# Redesigning a two-helix binding face on a thioredoxin domain-containing protein

The target is a bacterial thioredoxin domain-containing protein; the sequence shown may be one domain of it. The site poses a mixed chemical problem. Exposed aromatic and aliphatic side chains invite hydrophobic contact, but several arginines and a lysine sit among them, with a few acidic residues and open backbone groups at one edge. A binder must cover the greasy surface without leaving the charges unanswered.

No measured affinity supports the binding outcomes described here: like the structures, they are computed predictions.

Target sequence: MNEPSPTLAAPPVRGTFDLIDHNGHEVNGRTYRGKYVIIFFGFTHCKAICPRALSRLSVVLHRLGPRAERIQPLYVTVDPRRDTPAVMKEFLASSYPRFTGLTGSTQQIEWAKRSFRVFSTEVSDQGEPDGYRMPHSAFTYVLGPNGCYLTHFTDAVEEDELTTALLSIVE

Starting binder sequence: MTKRDREREFIEVLKLAIRHFHELYGPEDADEFFDLMLRSLRRDGFSPAYLAEIRDARARFRQ

Folding the sequences together gives this model.
């Protein structure tokens, strides 16, 4: 009755990537081995959901105290055309200094989106400065120190609940 | 922004994603993704009415 299956189910989120950080360095999962990774996908022209998510995560990282040193927070753009490494760096430096920004070519970003099952799309909007907006999914992903996907959280999880969950995950 | 407003925003993005995920990943992988998402939304306390909106949108897409 206990016959183990040789089949390994794929995780719902692969969590692999090959991108460019906000200092221009090539990065992937091996870059952050030894640390937990928290990843949020957004873009710098997002006016509401991204600042809200980054602020919430910044508060949570502060509340984790010394355990936050075991976490690499990453902000990955879904809009690489506008979000160059320098743009990402400047955007994060003043308000979200714990975060490293990740960007890349359009193809690198699309592969990361597929790996994490992120939805984003460009929608024409003549009311925006560059003529479009980018609806996108607002999940926060957690990878372990070996680069494996552990879990994800929606934007509905409050700061206290998220802090409690990360305390239980991060050793 | 209220918790309900955040939930509405999230649900509307997921409804937009139904067609794109089916086109990108095929119906089986898309269904697995949305089943996981619905479990995550329930875990995180999303309104049952909003969860039903996602189920209804998926059903209409598959008709």

The 63-residue binder met the target mainly through its first two helices. In helix 1, binder Arg6 and Glu9 formed salt bridges with target Glu158 and Arg52, while Phe10, Val13, Leu14, Leu16, Ala17, His20 and Phe21 lined the hydrophobic surface around target Phe119 and Phe139. In helix 2, Phe33 lay against target Arg117, Leu36 against Pro12 and His152, and Ser40, Arg43 and Asp44 hydrogen-bonded around His152 and Thr154. In the loops, Tyr25 touched target Arg114 and Phe46 touched Thr154 and Ala156.

Each variant below was built on the best design so far, called the template, and compared with it.

## Phe33→Thr with Leu36→Phe

This variant changed two helix 2 residues, Phe33→Thr and Leu36→Phe, and it outperformed the starting design in silico. Phe33 had only lain against target Arg117; Thr33 kept that contact and added a hydrogen bond to the same residue. Leu36 had touched target Pro12 and His152, whereas Phe36 reached Val13, Phe139 and His152. A larger aromatic side chain probably suits this partly aromatic pocket, though the two effects were not separated. Both mutations entered the template.

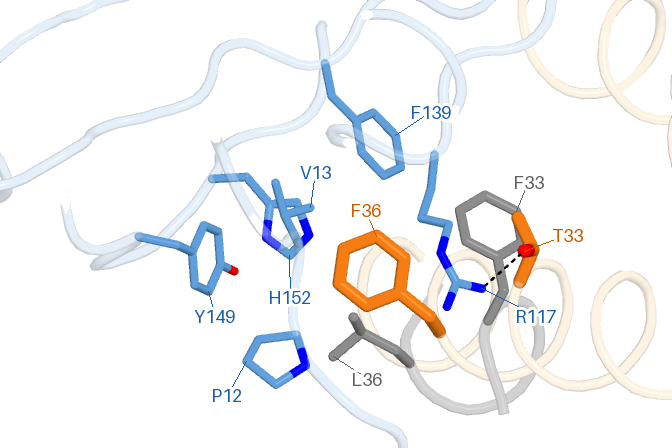
Close-up of Leu36→Phe and Phe33→Thr, with the old side chains in gray, the new ones in orange and target residues, including Val13, Arg117, Phe139 and His152, in blue. Each close-up shows one of several predicted models, with close polar atoms joined by dashes; the text goes by what most predictions agree on, which may be fewer bonds.

## His20→Arg

The next variant carried His20→Arg, late in helix 1, and was predicted to be tolerated, ranking level with the template. His20 had rested on target Phe119; Arg20 instead contacted Thr121 and hydrogen-bonded to it. A polar contact replaced an aromatic one, which may be why little changed overall. The mutation was not adopted, so His20 stayed.

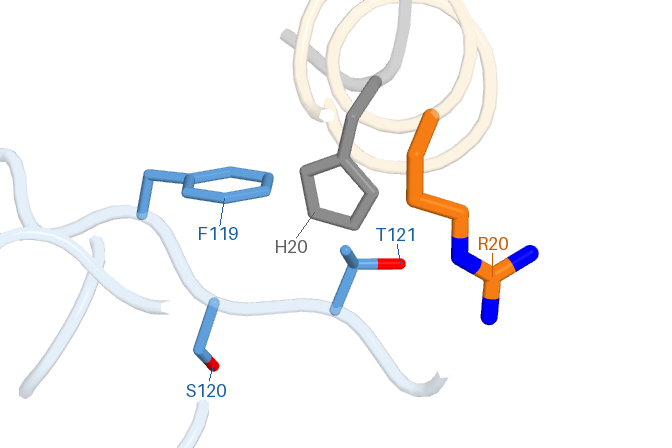
Close-up of His20→Arg near target Phe119, Ser120 and Thr121.

## Glu9→Arg with Phe10→Arg

Here two neighboring helix 1 residues both became arginine, Glu9→Arg and Phe10→Arg, and the variant ranked lower than the template. Glu9 had paired with target Arg52; Arg9 lost that salt bridge and only grazed Ile49. Phe10 had covered target Ser137, Ala138 and Phe139, and Arg10 exchanged those contacts for a salt bridge with Asp155. Positive charge at position 9 cannot attract a target arginine, a likely part of the loss, but the variant does not divide the blame. The template was unchanged.

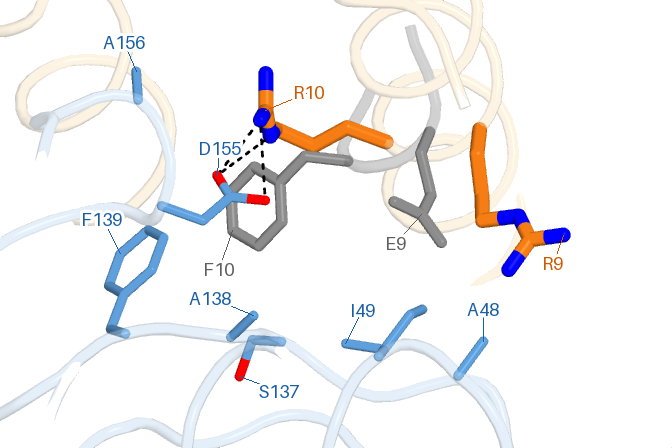
Close-up of Phe10→Arg and Glu9→Arg, with target residues including Ile49, Ala138, Phe139 and Asp155.

## Thr33→Tyr with Ser40→Leu

This variant combined Thr33→Tyr and Ser40→Leu in helix 2 and was predicted to diminish binding. Tyr33 still lay against target Arg117 but no longer hydrogen-bonded to it. Leu40 kept the contacts of Ser40 with target Phe139 and His152, yet lost the hydrogen bond to His152, which a leucine side chain cannot make. Losing two polar interactions plausibly outweighed the added bulk, though neither mutation was tested alone. Thr33 and Ser40 were retained.

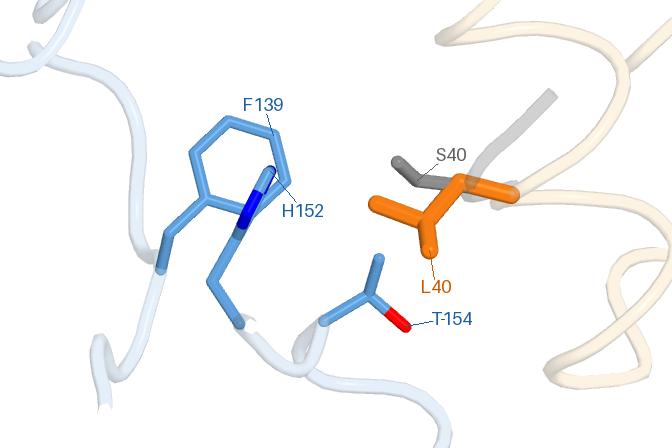
Close-up of Ser40→Leu near target Phe139, His152 and Thr154.

## Val13→Glu

A single mutation, Val13→Glu in the middle of helix 1, was predicted to boost binding. Val13 had sat against target Phe119 and His136. Glu13 gave up those contacts, touched Ile49 and Pro135 instead, and formed a salt bridge with Arg133. Answering that positive charge is the likeliest source of the gain. The binder also shifted on the target, moving Phe10 toward Thr154 and Asp155, so the salt bridge may not be the whole story. Glu13 joined the template.

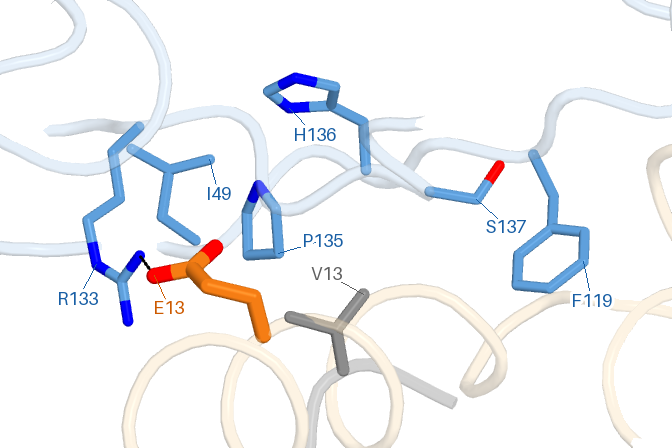
Close-up of Val13→Glu, with target residues including Ile49, Phe119, Arg133 and Pro135.

## Glu9→His with Glu13→Ile and Ile18→Met

Three helix 1 mutations, Glu9→His, Glu13→Ile and Ile18→Met, came together in a variant that underperformed the template in silico. His9 still touched target Ile49 but lost the salt bridge with Arg52. Ile13 contacted Phe119, Pro135 and His136, at the cost of the salt bridge with Arg133. Met18 no longer held the contact that Ile18 had made with Phe119. The loss of two charge pairs offers a reasonable explanation, without showing which mutation mattered most. None was kept.

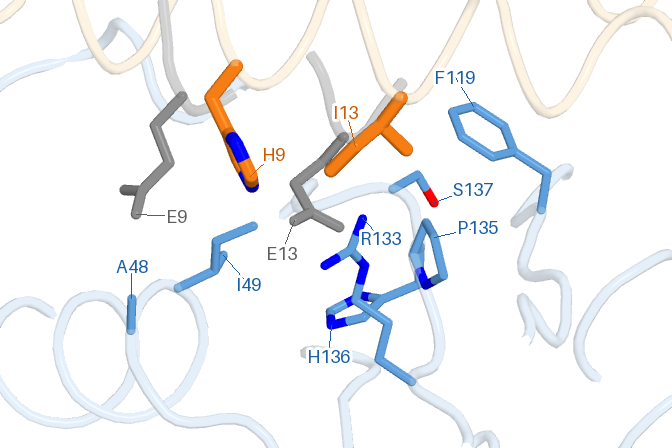
Close-up of Glu13→Ile and Glu9→His, with target residues including Ile49, Phe119, Arg133 and Pro135.

## Glu13→Lys with Ile18→Met and Arg43→Leu

This variant joined Glu13→Lys and Ile18→Met in helix 1 to Arg43→Leu in helix 2, and it was predicted to be severely damaging. Lys13 made only slight contact with the target, and its charge matches that of Arg133, the former partner of Glu13. Met18 again lost touch with Phe119. Leu43 made no lasting contact, whereas the Arg43 side chain had hydrogen-bonded to the backbone of target His152. Lost polar pairing on both helices probably contributed, in proportions that remain unknown. The template stood.

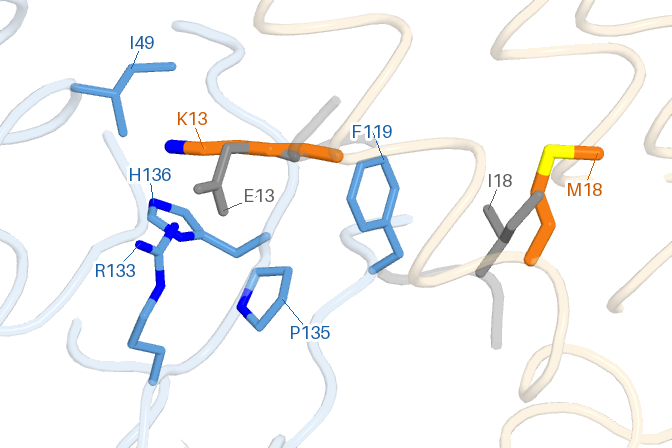
Close-up of Glu13→Lys and Ile18→Met near target Ile49, Phe119, Arg133, Pro135 and His136.

## Met1→Gln with Glu13→Ala

With Met1→Gln at the binder's first residue and Glu13→Ala in helix 1, the variant ranked lower than the template. Gln1 gained a hydrogen bond to target Arg52, which Met1 had hardly met. Ala13, however, made only faint contact with Ile49, Pro135 and His136, and had no charge to offer Arg133. The new bond apparently did not compensate for the missing salt bridge. Met1 and Glu13 both stayed.

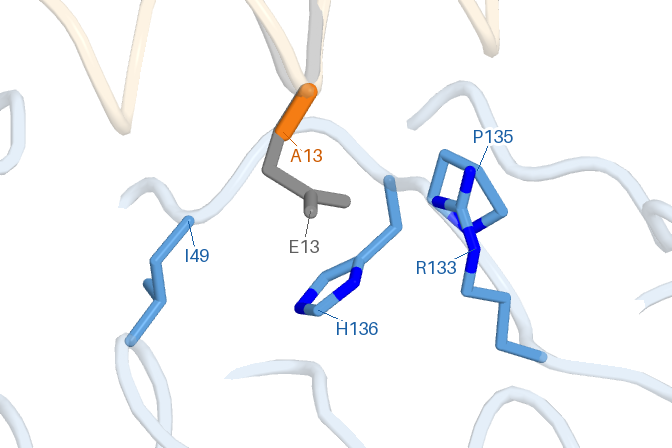
Close-up of Glu13→Ala near target Ile49, Arg133, Pro135 and His136.

## Gly26→Asp with Ser40→Gln

Gly26→Asp in the loop between the helices and Ser40→Gln in helix 2 formed a variant that was predicted to diminish binding. Neither Gly26 nor Asp26 met the target. Gln40 kept everything seen for Ser40: contact with target Phe139 and His152, and the hydrogen bond to His152. The contacts at the mutated positions therefore do not explain the result. Elsewhere, Phe36 lost its contact with Phe139, which may or may not be related. Neither mutation was carried forward.

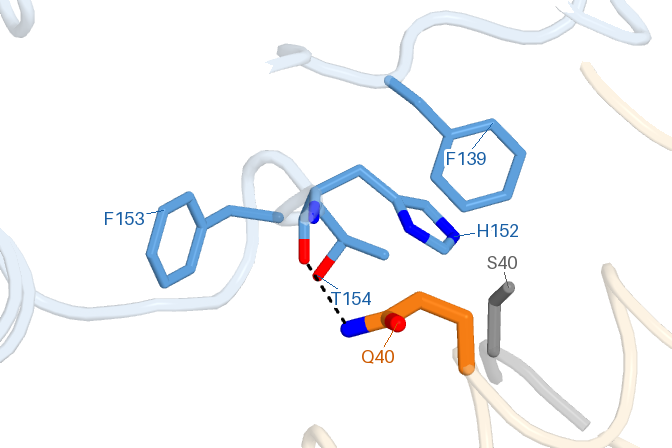
Close-up of Ser40→Gln near target Phe139, His152, Phe153 and Thr154.

## Phe21→Gly with Tyr25→Trp

This variant paired Phe21→Gly, near the end of helix 1, with Tyr25→Trp in the following loop, and it was predicted to be advantageous. Phe21 had lain against target Phe119, a contact that Gly21 nearly gave up. Tyr25 had touched Arg114 and hydrogen-bonded to the backbone of Val118. Trp25 lost that bond but spread over Lys113, Arg114 and Phe119. The larger aromatic surface may account for the gain, although the contribution of Gly21 was not isolated. Both mutations entered the template.

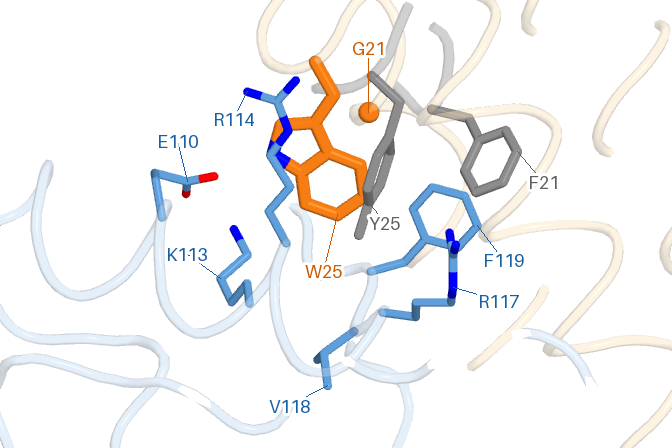
Close-up of Tyr25→Trp and Phe21→Gly, with target residues including Lys113, Arg114, Val118 and Phe119.

## Glu32→Trp with Thr33→Tyr

Two adjacent helix 2 residues became aromatic here, Glu32→Trp and Thr33→Tyr, and the variant fell far below the template. Glu32 had formed a salt bridge with target Arg117, and Thr33 had hydrogen-bonded to the same arginine. Trp32 and Tyr33 still lay against it but made neither polar interaction. Trp25 also lost its contacts with Lys113 and Arg114. An uncharged Trp32 cannot replace the salt bridge, a probable part of this large loss. Glu32 and Thr33 were retained.

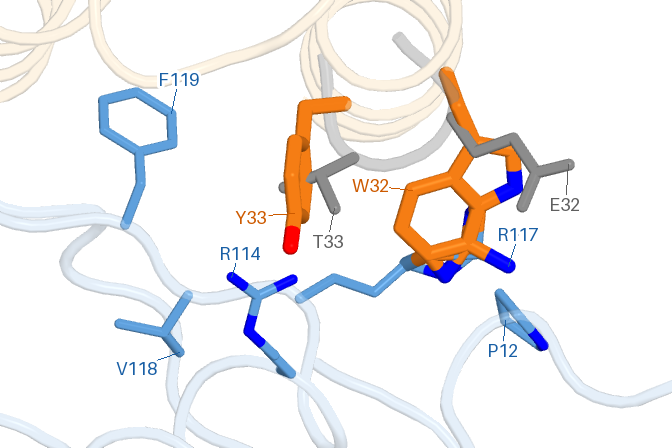
Close-up of Thr33→Tyr and Glu32→Trp, with target residues including Pro12, Arg114, Arg117 and Phe119.

## Glu9→Thr with Glu32→Tyr and Phe36→Ile

A variant with Glu9→Thr in helix 1 and Glu32→Tyr and Phe36→Ile in helix 2 was, by prediction, far worse than the template. Thr9 and Tyr32 remained near target Arg52 and Arg117 but lost the salt bridges to them. Phe36 had contacted Val13, Arg117, Phe139, Tyr141 and His152; Ile36 touched only Pro12. Lost charge pairing and lost aromatic surface could both be responsible, and this combination cannot weigh them. All three template residues stayed.

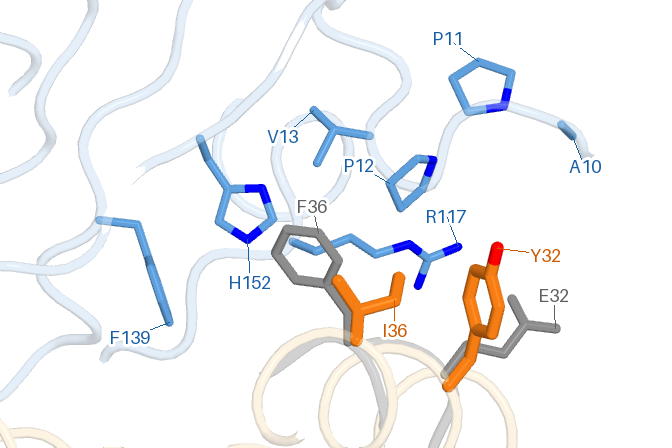
Close-up of Phe36→Ile and Glu32→Tyr, with target residues including Val13, Arg117, Phe139 and His152.

## Phe36→Ile

Tested alone, Phe36→Ile was again predicted to be strongly damaging. Ile36 kept contact with target Arg117 and gained Pro12, but lost Val13, Phe139, Tyr141 and His152. The smaller, non-aromatic side chain probably fills this pocket poorly. The result shows that this mutation is sufficient for a large predicted loss, without clearing its companions in the preceding variant. Phe36 remained.

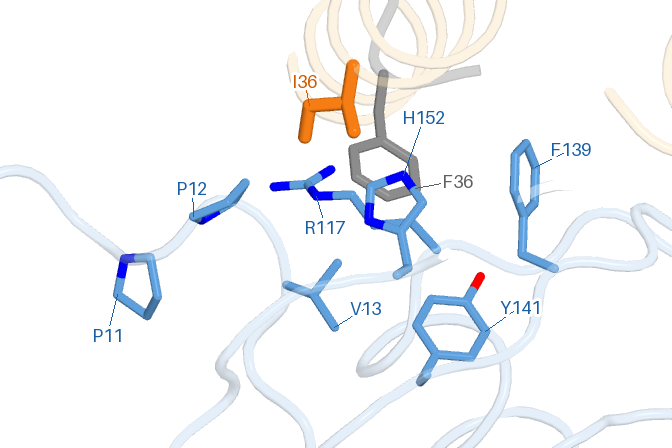
Close-up of Phe36→Ile, with target residues including Val13, Phe139, Tyr141 and His152.

## Arg4→Ala with Glu7→Ala

This variant replaced two charged helix 1 residues, Arg4→Ala and Glu7→Ala, and ranked about level with the template. Neither original side chain had met the target, and neither alanine did. That fits the neutral outcome, even though the hydrogen bond from Thr33 to target Arg117 disappeared. The mutations were not adopted.

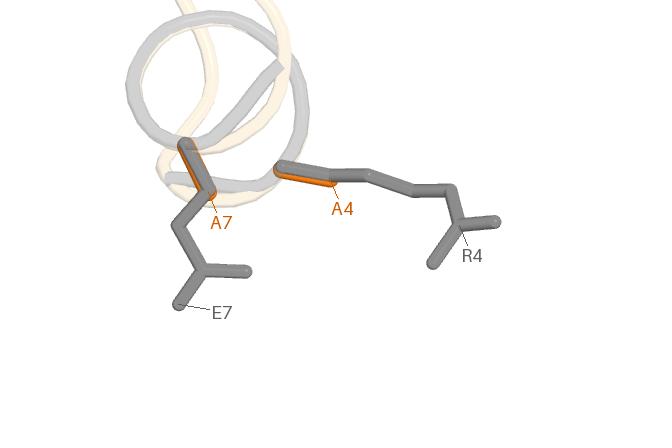
Close-up of Arg4→Ala and Glu7→Ala, where no target residue is close enough to be drawn.

## Leu14→Thr with Leu16→Asn

Two helix 1 leucines became polar, Leu14→Thr and Leu16→Asn, and the variant was predicted to bind far less well than the template. Leu14 had rested on target Ser137, where Thr14 made only marginal contact. Asn16 still lay against Pro135, as Leu16 had. Reduced hydrophobic character is a plausible cause, but the modest contact changes do not fully explain so large a drop. Both leucines stayed.

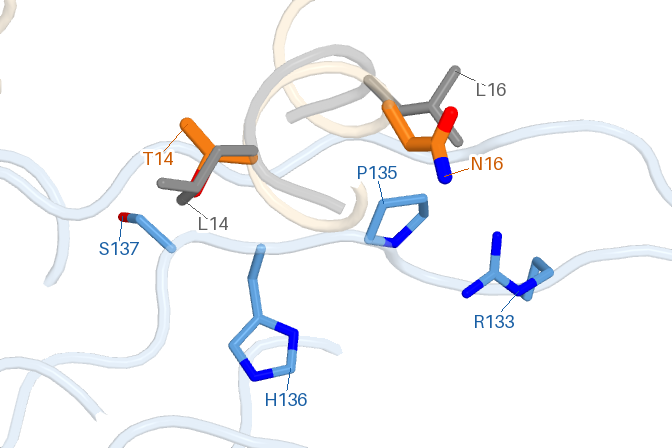
Close-up of Leu16→Asn and Leu14→Thr near target Arg133, Pro135, His136 and Ser137.

## Met37→Ile with Phe46→Tyr and Phe61→Ala

This variant combined Met37→Ile in helix 2, Phe46→Tyr in the next loop and Phe61→Ala in helix 3, and it ranked higher than the template. Met37 had made only light contact with the target; Ile37 settled against Phe119 and Phe139. Tyr46 kept the contact of Phe46 with Ala156 and added a side-chain hydrogen bond to that residue's backbone. Position 61 met the target neither before nor after. Firmer hydrophobic contact and the new polar bond may both have helped, but no variant separated them. All three mutations were carried forward.

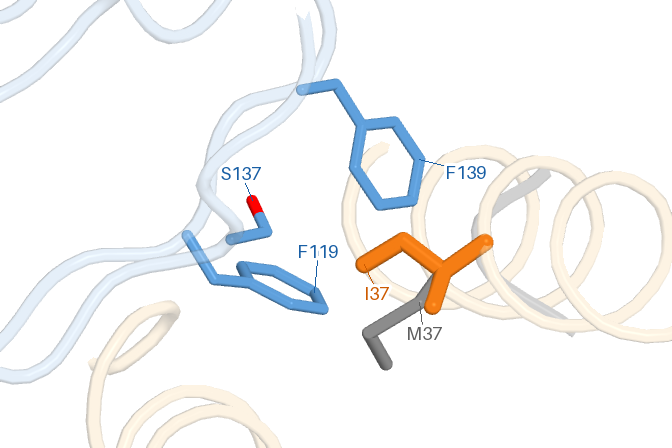
Close-up of Met37→Ile near target Phe119, Ser137 and Phe139.

## Ile18→Val

The conservative helix 1 mutation Ile18→Val was predicted to be tolerated, with no clear change in rank. Val18 held the same contact with target Phe119 that Ile18 had made. The two side chains are both aliphatic and similar in size, which fits the result. Ile18 was kept.

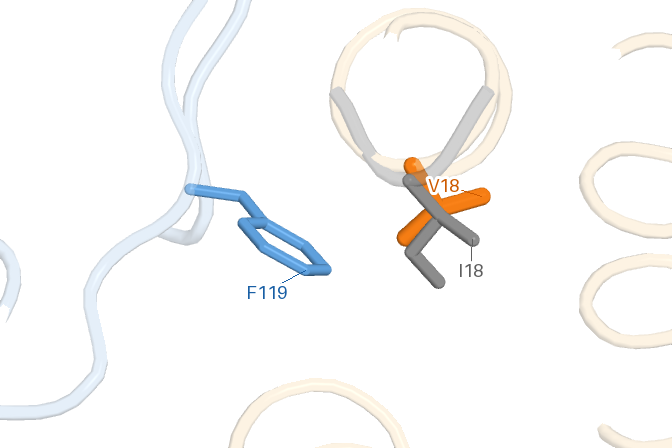
Close-up of Ile18→Val near target Phe119.

## The final design

The best design overall was the template that already carried Ile37, Tyr46 and Ala61. It differs from the starting binder by Val13→Glu, Phe21→Gly, Tyr25→Trp, Phe33→Thr, Leu36→Phe, Met37→Ile, Phe46→Tyr and Phe61→Ala, and it is predicted to bind far better.

Final binder sequence: MTKRDREREFIEELKLAIRHGHELWGPEDADETFDFILRSLRRDGYSPAYLAEIRDARARARQ

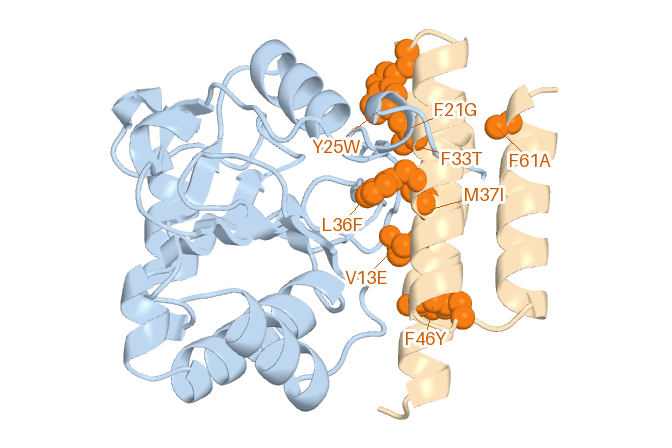
The whole final complex, with the target in pale blue, the binder in pale orange and the side chains that differ from the start as orange spheres.

## What this target wants from a binder

The predictions favor a hydrophobic interface with charges placed precisely at its borders. The clearest lessons come from single mutations. Position 13 favors glutamate, facing target Arg133: it outranked valine directly, and variants containing isoleucine, lysine or alanine there all ranked lower, though always with other mutations. Position 36 favors phenylalanine, set among target Val13, Phe139, Tyr141 and His152; isoleucine alone was predicted to cost a great deal.

Other preferences are less certain because mutations came together. Glutamates at positions 9 and 32 pair with target Arg52 and Arg117, and every variant that replaced either one ranked lower. Threonine at 33 and serine at 40 also appear preferable to the alternatives tried, as does arginine at 43. Hydrophobic residues seem to suit positions 14 and 16, while tryptophan at 25, isoleucine at 37 and tyrosine at 46 each arrived in a variant that ranked higher.

Some positions look permissive. Valine can stand in for isoleucine at 18, arginine for histidine at 20, and alanine for the charged residues at 4 and 7, all with little predicted change.

The predictions advise against placing positive charge opposite target Arg52 or Arg133, trading the acids near Arg52 and Arg117 for uncharged residues, or shrinking the aromatic side chain at position 36. Added bulk or a retained contact is no guarantee: glutamine at 40 preserved its predecessor's contacts, yet its variant still ranked lower.